# Minibinder edits against a Terrabacteria transcriptional regulator

The target is a transcriptional regulator from the Terrabacteria group, or possibly one domain of it.

Target sequence: MRMAQTRTRELGPAARPVAVAEDLDDASAPKASGRVELPRHIRWSGPPLTYDLSDRADRARVYEQVLREGTEDDVRFYVDADQLRELWDELVLPPAVRRAWADWLGRHRREM

Starting minibinder: SLREWVEDIERALKRLREAGPEAVEYYASYFREFMGHYLAELAEVKRRGIKFPPSIEERAKELRREFEEVLKRKNQ

Modelled complex:
């Protein structure tokens, strides 16, 4: 199953490190926009889907899959730090992933 | 912790309620995964005799009932 983690054993963060792109706020590399299809290594195992990143629900599902399964480079490409802050409370993430990124968000708080 | 799993379960259910048809199985899978982890940890906590607020278990049971109701409506 796609939750890639449908290998669904109790494998936690100790078994697979969470890829945190520490420079996410500062990266100048190109970002994904518009319609995307996720790579197979991070894609949920259901039918292939095209996501529209201008749609909030689609963006949330892209971020959930990328943060859970992606490499640091995948995170840098798909995830915008400000959009991550906007969506944060809505994202459904495994606890290890949520803890790692909550820590990053706390260390990179945006002052408004 | 038991509380953190319940929070994750609740978040998954909220997104499931809001989900269009294409995302129903996606969020239902998260709910089931997190509920499974919660139940495994609950069993271990009870086996070790560790005390915890009863409202945590009450909330988890409520969320499980709500999940079943939501899925019925999504599958109609």
């Amino acid at each position: 199953m796609r939750m890639a983690q449908t290998r669904t054993r109790e494998l936690g963060p100790a078994a697979r490190p969470v890829a945190v792109a520490e420079d996410l706020d500062d990266a100048s590399a190109p970002k994904a926009s518009g319609r995307v299809e996720l790579p197979r290594h991070i894609r949920w195992s259901g039918p292939p889907l095209t996501y529209d990143l201008s749609d909030r629900a689609d963006r949330a599902r892209v971020y959930e899959q990328v943060l859970r399964e992606g490499t640091e480079d995948d995170v840098r490409f798909y995830v915008d730090a400000d959009q991550l802050r906007e969506l944060w409370d809505e994202l459904v993430l495994p606890p290890a992933v949520r803890r790692a990124w909550a820590d990053w968000l706390g260390r990179h708080r945006r002052e408004m | 912790s038991l509380r953190e799993w319940v929070e994750d379960i609740e978040r998954a259910l909220k997104r499931l309620r809001e989900a269009g048809p294409e995302a129903v199985e996606y969020y239902a899978s998260y709910f089931r995964e997190f509920m499974g982890h919660y139940l495994a940890e609950l069993a271990e906590v009870k086996r070790r005799g560790i005390k915890f607020p009863p409202s945590i278990e009450e909330r988890a049971k409520e969320l499980r009932r709500e999940f079943e109701e939501v899925l019925k409506r999504k599958n109609q």

All structures and effects on binding described here come from computation, not experiment.

## E to S at position 4 and E to I at position 25

In the starting design, the first incumbent, binder E4 on helix 1 forms a salt bridge with target R99, and E25 on helix 2 rests against target W44. On this prediction, the two edits would make binding much weaker. The candidate cannot be placed reliably on the target. Serine gives up the charge that pairs with R99, a plausible cost, but the edits cannot be judged separately.

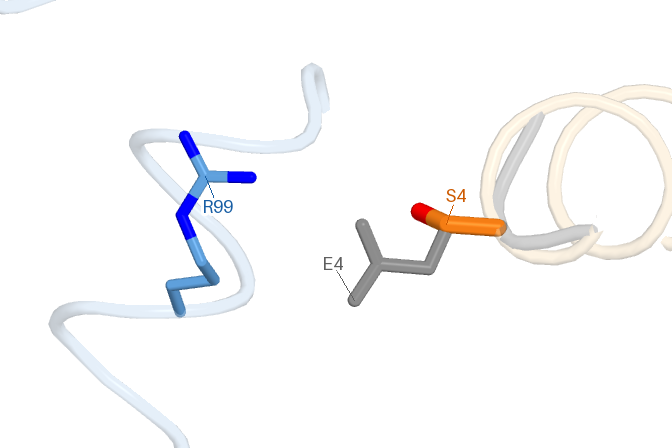
E to S at position 4, overlaid on the incumbent's pose near R99, with the old side chain gray, the new one orange and target residues blue. Here and below, any dashes link polar atoms that lie close in one sampled model; the discussion ignores those that don't recur across predictions.

## R to Q at position 15

Binder R15, on helix 1, hydrogen-bonds to the backbone of target E90 and packs against E90 and V92. Taken on its own, the edit appears to disfavor binding in the model. Glutamine keeps those contacts, but the pose shifts, and binder E4, Y26 and E33 lose their interactions with target R99, W44 and R68, respectively. Arginine's reach and positive charge may help hold the binder in register beside the acidic E90.

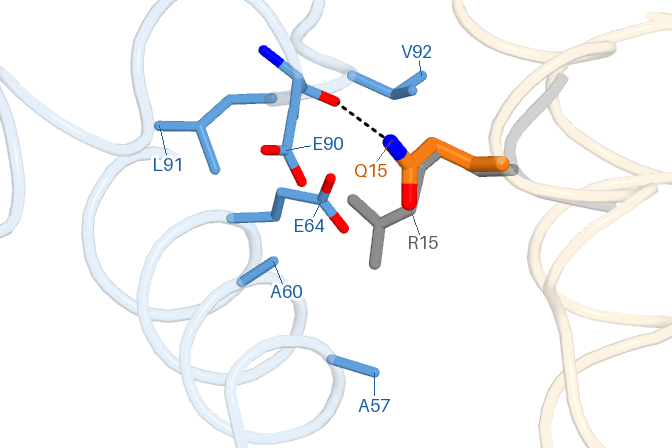
R to Q at position 15, with target residues including E90, L91 and V92.

## A to K at position 12

Binder A12, on helix 1, only grazes target V92. Predicted binding after the edit is sharply reduced, and no dependable pose emerges. A long, charged lysine probably fits poorly in a tight spot beside a hydrophobic valine.

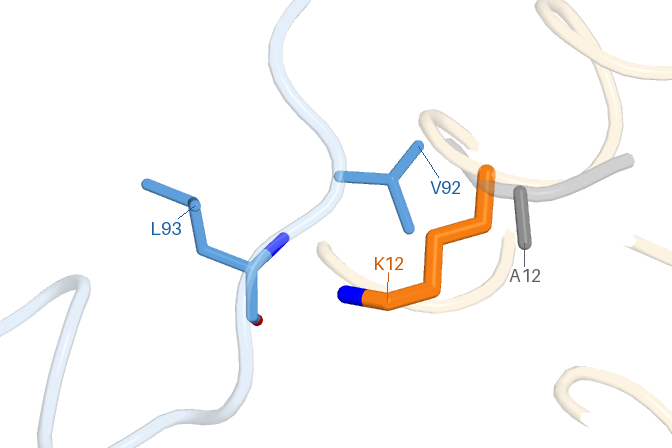
A to K at position 12, overlaid on the incumbent's pose beside target V92 and L93.

## E to L at position 22 and Y to N at position 27

On binder helix 2, E22 forms a salt bridge with target R61, while Y27 packs against target R61, E64 and V92 and hydrogen-bonds to E64. Modelling the pair suggests far poorer binding. The binder's placement becomes uncertain. Leucine cannot form the salt bridge, and asparagine lacks tyrosine's broad ring and reach, so either edit could be responsible.

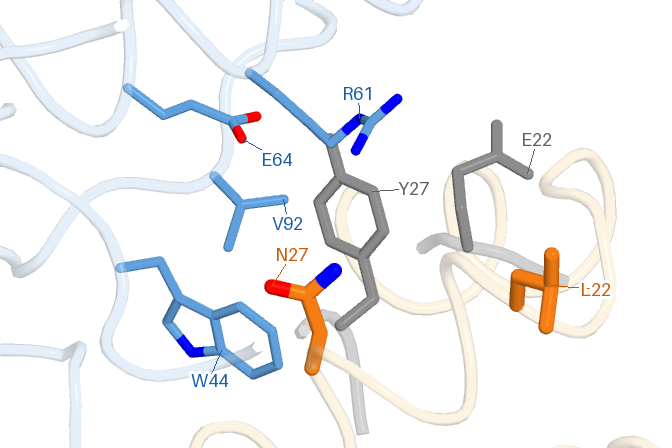
E to L at position 22 and Y to N at position 27, overlaid on the incumbent's pose with target W44, R61, E64 and V92.

## R to Y at position 15

This candidate replaces the binder arginine that touches target V92 and bonds to the E90 backbone. The predicted call is that it greatly reduces binding. The model finds no convincing arrangement of the complex. A rigid, neutral ring seems a poorer substitute than flexible glutamine for arginine's long reach to the backbone.

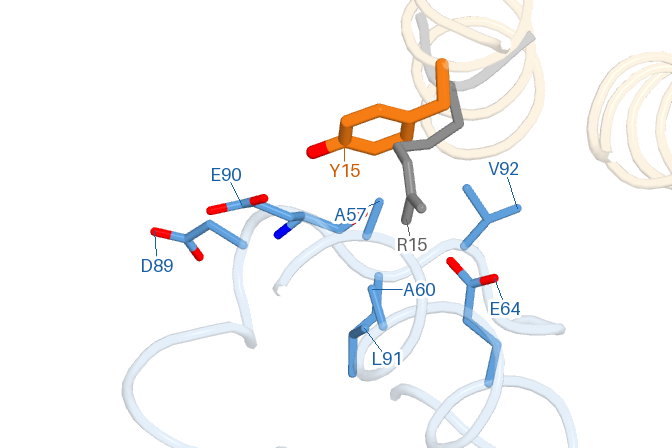
R to Y at position 15, with target residues including D89, E90 and V92.

## E to D at position 25

Binder E25 lies against the ring of W44, in a target loop. With aspartate in place, the binder probably underperforms the incumbent in predicted binding. D25 makes no consistent contact with the target. The charge is unchanged, so any loss likely comes from the missing methylene that helps glutamate reach the ring.

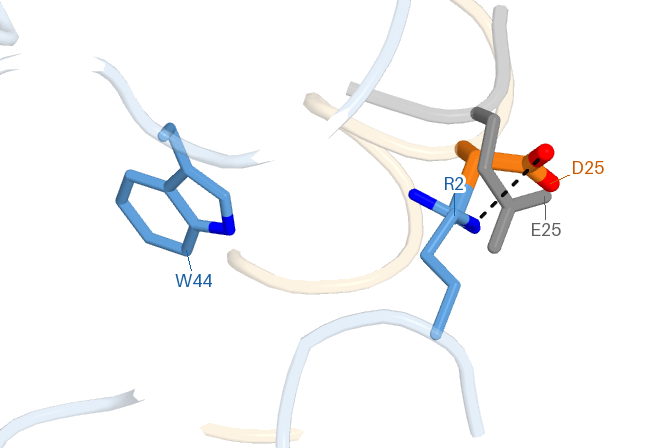
E to D at position 25, with target R2 and W44.

## A to Q at position 23

Binder A23, on helix 2, packs against R61 on a target helix. On this prediction, the edit would make binding far weaker. No trustworthy pose is found. The helices presumably approach closely enough here to admit a methyl group but not glutamine.

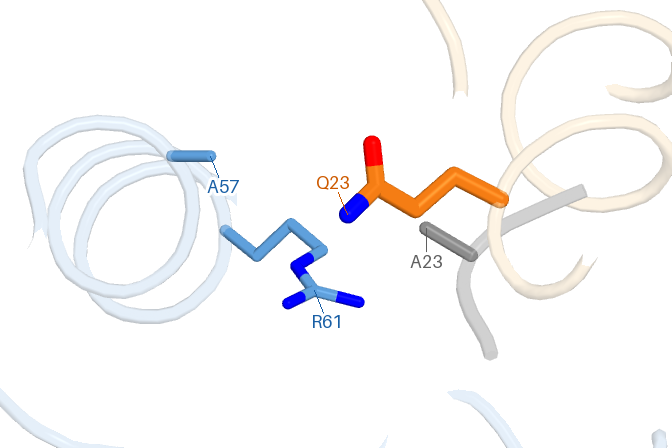
A to Q at position 23, with target A57 and R61.

## Y to L at position 30

Binder Y30, on helix 2, hydrogen-bonds to target R68 and packs against R68 and V92. Taken alone, the edit appears to favor binding strongly in the model, and the candidate becomes the incumbent.

L30 keeps only the V92 contact. On binder helix 1, E4 gains packing against target P95 and W5 against P94. Meanwhile binder R11 leaves target V92, and binder Y27 loses both its packing and its hydrogen bond with target E64. A compact aliphatic side chain may suit V92 better and let the binder settle against the prolines just beyond it, outweighing the lost hydrogen bonds.

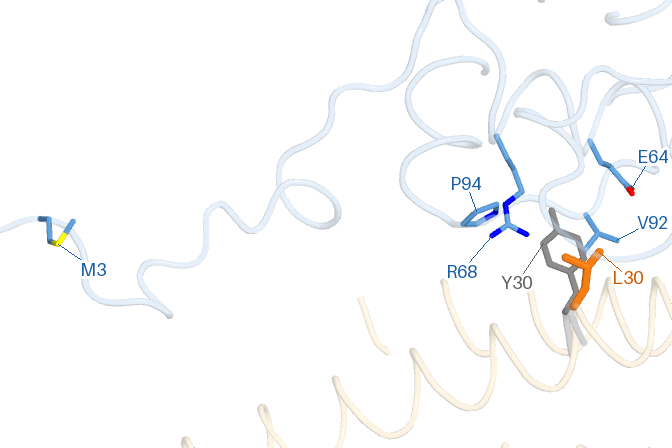
Y to L at position 30, with target residues including E64, R68, V92 and P94.

## R to E at position 15 and Y to H at position 27

In the incumbent, now carrying L30, binder R15 still engages target E90 and V92, and Y27 packs against target R61 and V92. Computed binding after these edits is heavily reduced, with no well-defined pose. Glutamate would bring a negative charge close to E90, and histidine offers a smaller, more polar ring. Position 15 is already known to be sensitive, so the histidine's share is unclear.

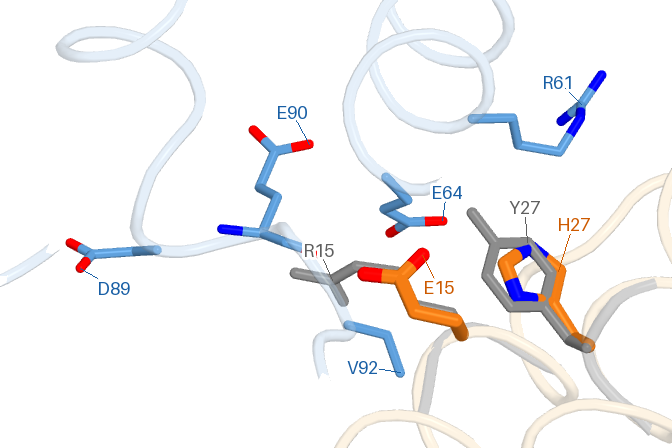
R to E at position 15 and Y to H at position 27, overlaid on the incumbent's pose with target residues including R61, E90 and V92.

## A to P at position 40

Binder A40 lies in helix 2 and has no lasting contact with the target. The calculation suggests much poorer binding, and the candidate's position on the target is unresolved. Proline lacks a backbone NH and tends to kink helices, so it likely distorts the helix that carries much of the interface.

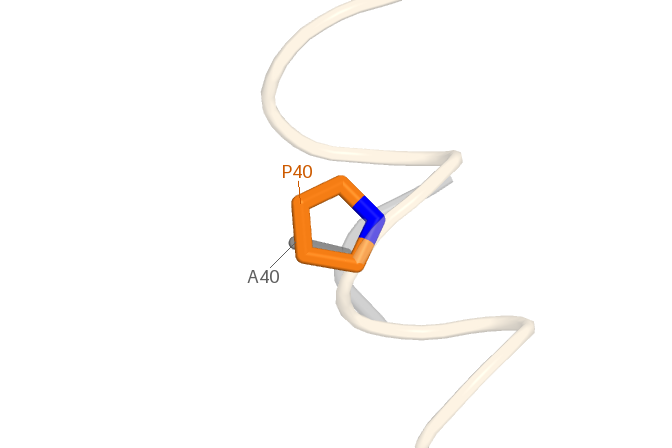
A to P at position 40, overlaid on the incumbent's pose, with no target residue near enough to draw.

## R to N at position 15 and A to E at position 23

Binder R15 bonds to the target's E90 backbone and touches V92, while A23 sits against target R61. The prediction for this pair is a steep drop in binding. The model cannot settle on a pose. Asparagine may be too short for the backbone bond, and glutamate may crowd R61 despite its complementary charge. Both readings fit the earlier single edits, but neither is isolated here.

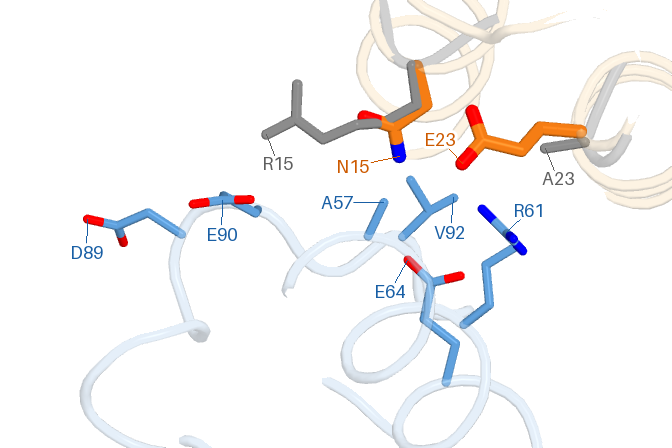
R to N at position 15 and A to E at position 23, overlaid on the incumbent's pose with target residues including R61, E90 and V92.

## E to I at position 22

In this incumbent, binder E22 merely brushes target R61. With isoleucine in place, the binder roughly matches the incumbent in predicted binding, and the edit is not kept. I22 packs against target L49, and binder Y27 regains its hydrogen bond to target E64. A marginal contact seems to be traded for a modest hydrophobic one. This tolerance hints that asparagine at position 27 was the larger problem when paired with leucine here, although the incumbent has since changed.

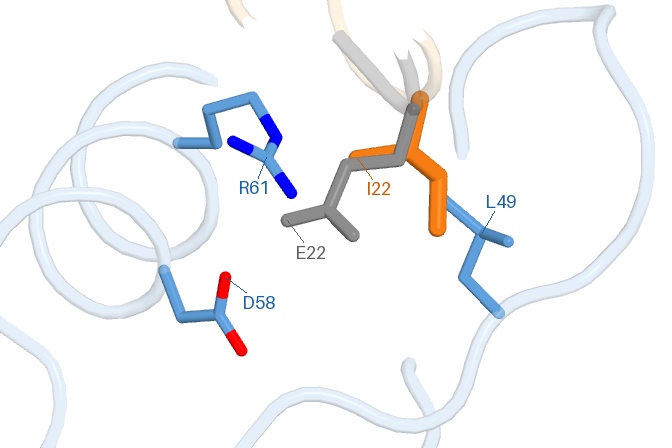
E to I at position 22, with target L49, D58 and R61.

## F to M at position 34

Binder F34, on helix 2, covers V92, L93 and P94 in a target loop. On this prediction, methionine would make binding much weaker. M34 touches the same residues, and binder R11 picks up target V92, but the salt bridge from binder E33 to target R68 disappears. A flexible chain probably supports this patch less firmly than a flat, rigid ring.

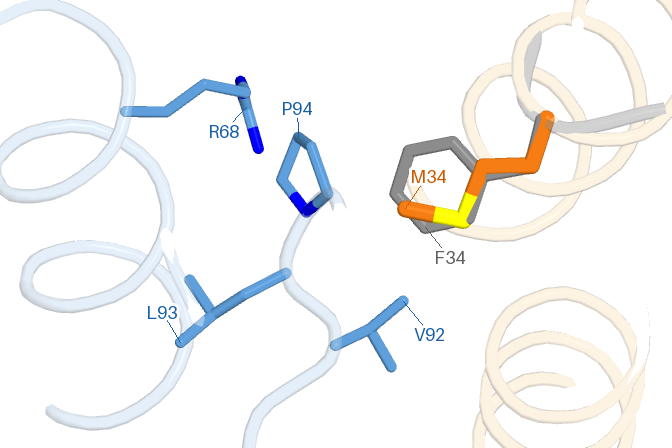
F to M at position 34, with target R68, V92, L93 and P94.

## F to L at position 34

Leucine now replaces the binder ring that lies across target V92, L93 and P94. By itself, the edit appears to disfavor binding heavily in the model, leaving no credible pose. Together with the methionine result, this suggests that hydrophobicity is not enough and that the site needs phenylalanine's size and shape.

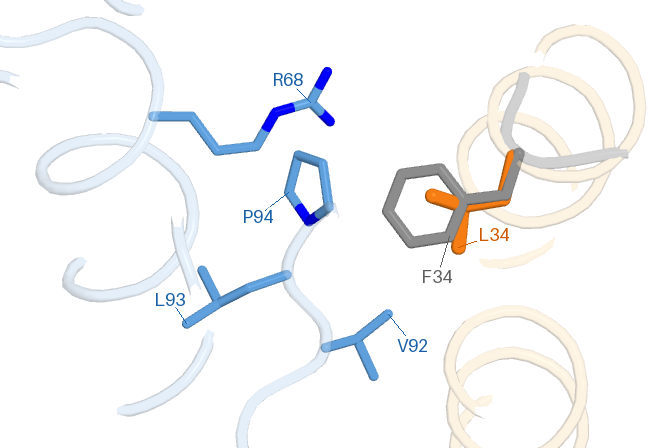
F to L at position 34, overlaid on the incumbent's pose with target R68, V92, L93 and P94.

## E to S at position 33

Binder E33, on helix 2, forms a salt bridge with target R68. Expected binding after the edit is greatly reduced. Short, neutral S33 has no stable contact with the target. The lost charge pair is the likely cause, especially as binder position 30 no longer bonds to R68.

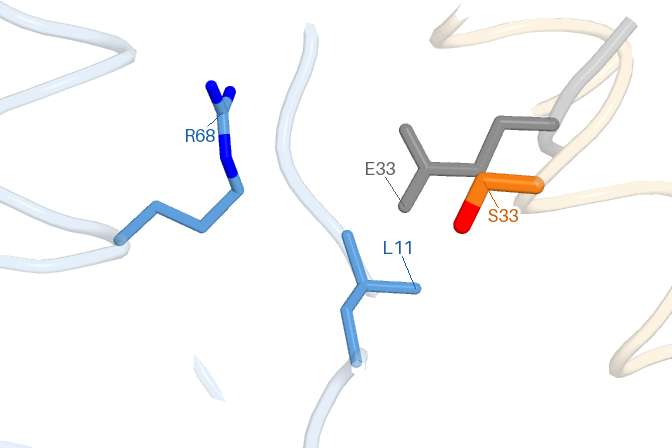
E to S at position 33, with target L11 and R68.

## E to D at position 10 and K to R at position 14

Binder E10 and K14 lie on helix 1, and neither has a persistent contact with the target. Modelling the pair suggests better binding, and both edits pass into the new incumbent.

D10 and R14 also stay clear of the target. Elsewhere, binder Y27 recovers its hydrogen bond to target E64, and binder S29 packs against target W44. Side chains a helical turn apart can pair with each other and might subtly adjust the helix. The contacts do not explain how the gain arises, however, and neither edit can be credited alone.

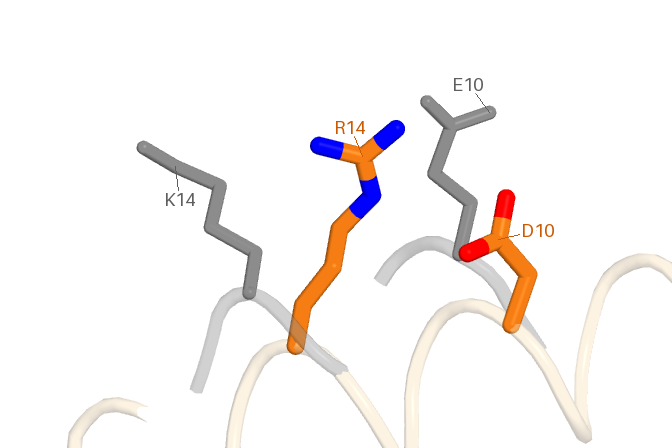
E to D at position 10 and K to R at position 14, with no target residue near enough to draw.

## D to E at position 8

Binder D8, on helix 1, packs against target P95 and forms a salt bridge with R98. The predicted call is that the edit enhances binding, so this candidate takes over as incumbent.

E8 keeps both interactions, adds packing against target L93 and R98, and hydrogen-bonds to the L93 backbone. Binder A12 now packs against target V92, while binder R15 and Y27 lose touch with it. The extra methylene apparently lets the same charge reach the loop backbone without giving up R98.

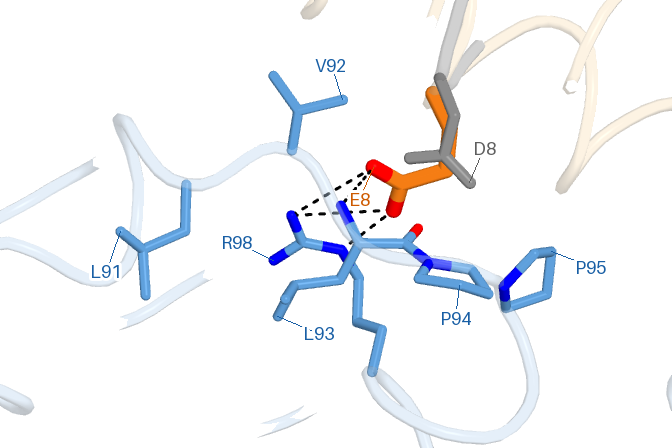
D to E at position 8, with target residues including L93, P95 and R98.

## R to H at position 11 and F to M at position 34

Binder R11, on helix 1, packs against target R98 despite their like charges, and F34 covers target V92, L93 and P94. With both edits in place, the binder falls far short of the incumbent in predicted binding.

H11 hydrogen-bonds to the backbone of target D89 and L91 and touches V92, while M34 retains only L93 and P94. Binder E33 gains packing against target W44 but loses its R68 salt bridge, and binder E22 is no longer close to the like-charged target D58. Methionine alone earlier broke the same bridge and was similarly costly, so it could account for the result. The histidine's own effect remains unknown.

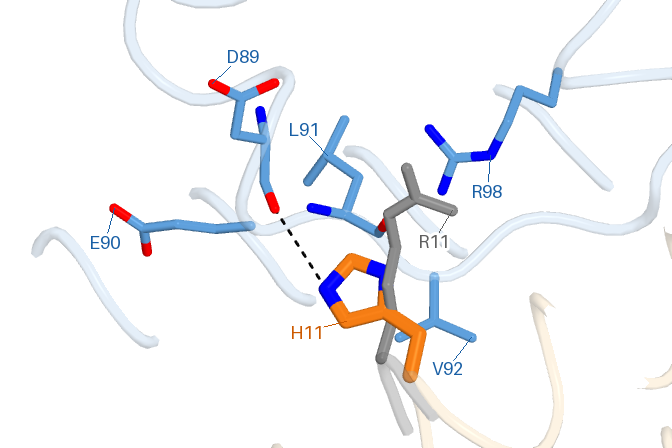
R to H at position 11, with target residues including D89, L91, V92 and R98.

## W to L at position 5

Binder W5, on helix 1, packs against target P95. On this prediction, the edit would leave binding about the same, and the incumbent stays. L5 also packs against P95, which suggests that a moderate hydrophobic side chain is enough for this contact.

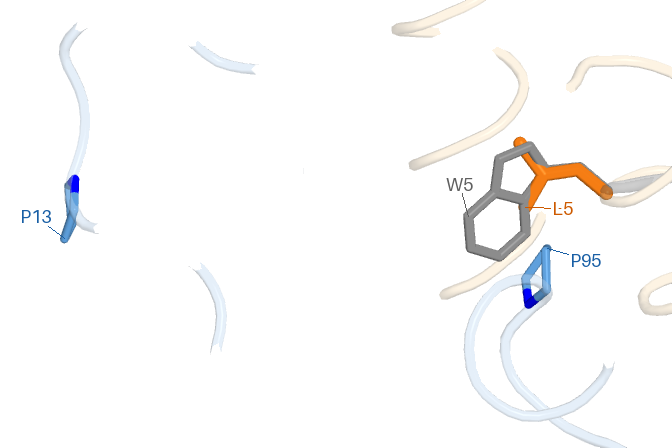
W to L at position 5, with target P13 and P95.

## The final design

The best design carries D to E at position 8, E to D at position 10, K to R at position 14 and Y to L at position 30. It is predicted to bind far better than the starting design, and its interface is modelled with confidence.

Final sequence: SLREWVEEIDRALRRLREAGPEAVEYYASLFREFMGHYLAELAEVKRRGIKFPPSIEERAKELRREFEEVLKRKNQ

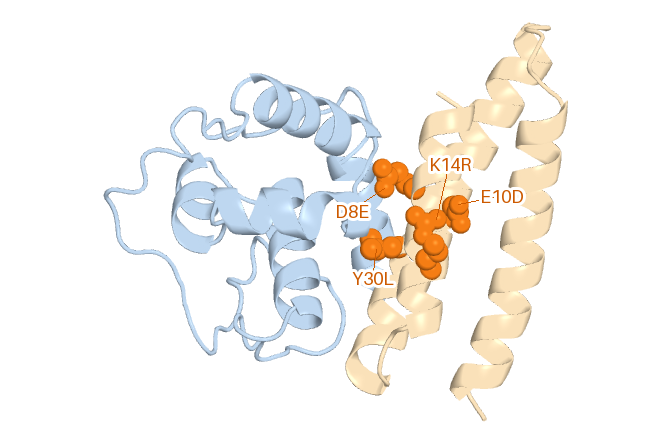
The whole final complex, with the target pale blue, the binder pale orange and the side chains that differ from the start as orange spheres.

## What this target wants from a binder

The predictions favor a close hydrophobic fit over the target's V92 to P95 stretch. On the binder, that means phenylalanine at position 34, leucine in preference to tyrosine at 30, and either tryptophan or leucine at 5. Small alanines suit binder positions 12 and 23, which face target V92 and R61.

Around this patch, they favor long, charged binder side chains: E8 for target R98 and the L93 backbone, E33 for R68, and R15 for the E90 backbone. Binder E25 probably needs its length to reach target W44. Binder Y26 and Y27 pack against target R61 and bond to E64, and binder E4 pairs with target R99, though none of these three is tested alone. Binder position 22 accepts glutamate or isoleucine, and D10 with R14 helps as a pair without touching the target.

The predictions argue against enlarging the two alanines, replacing R15, trading the F34 ring for methionine or leucine, removing the charge at position 33, or putting proline into helix 2. They also caution against judging an edit by its own contacts: L30 gives up a hydrogen bond and fares much better, while M34 can keep every contact and fare much worse.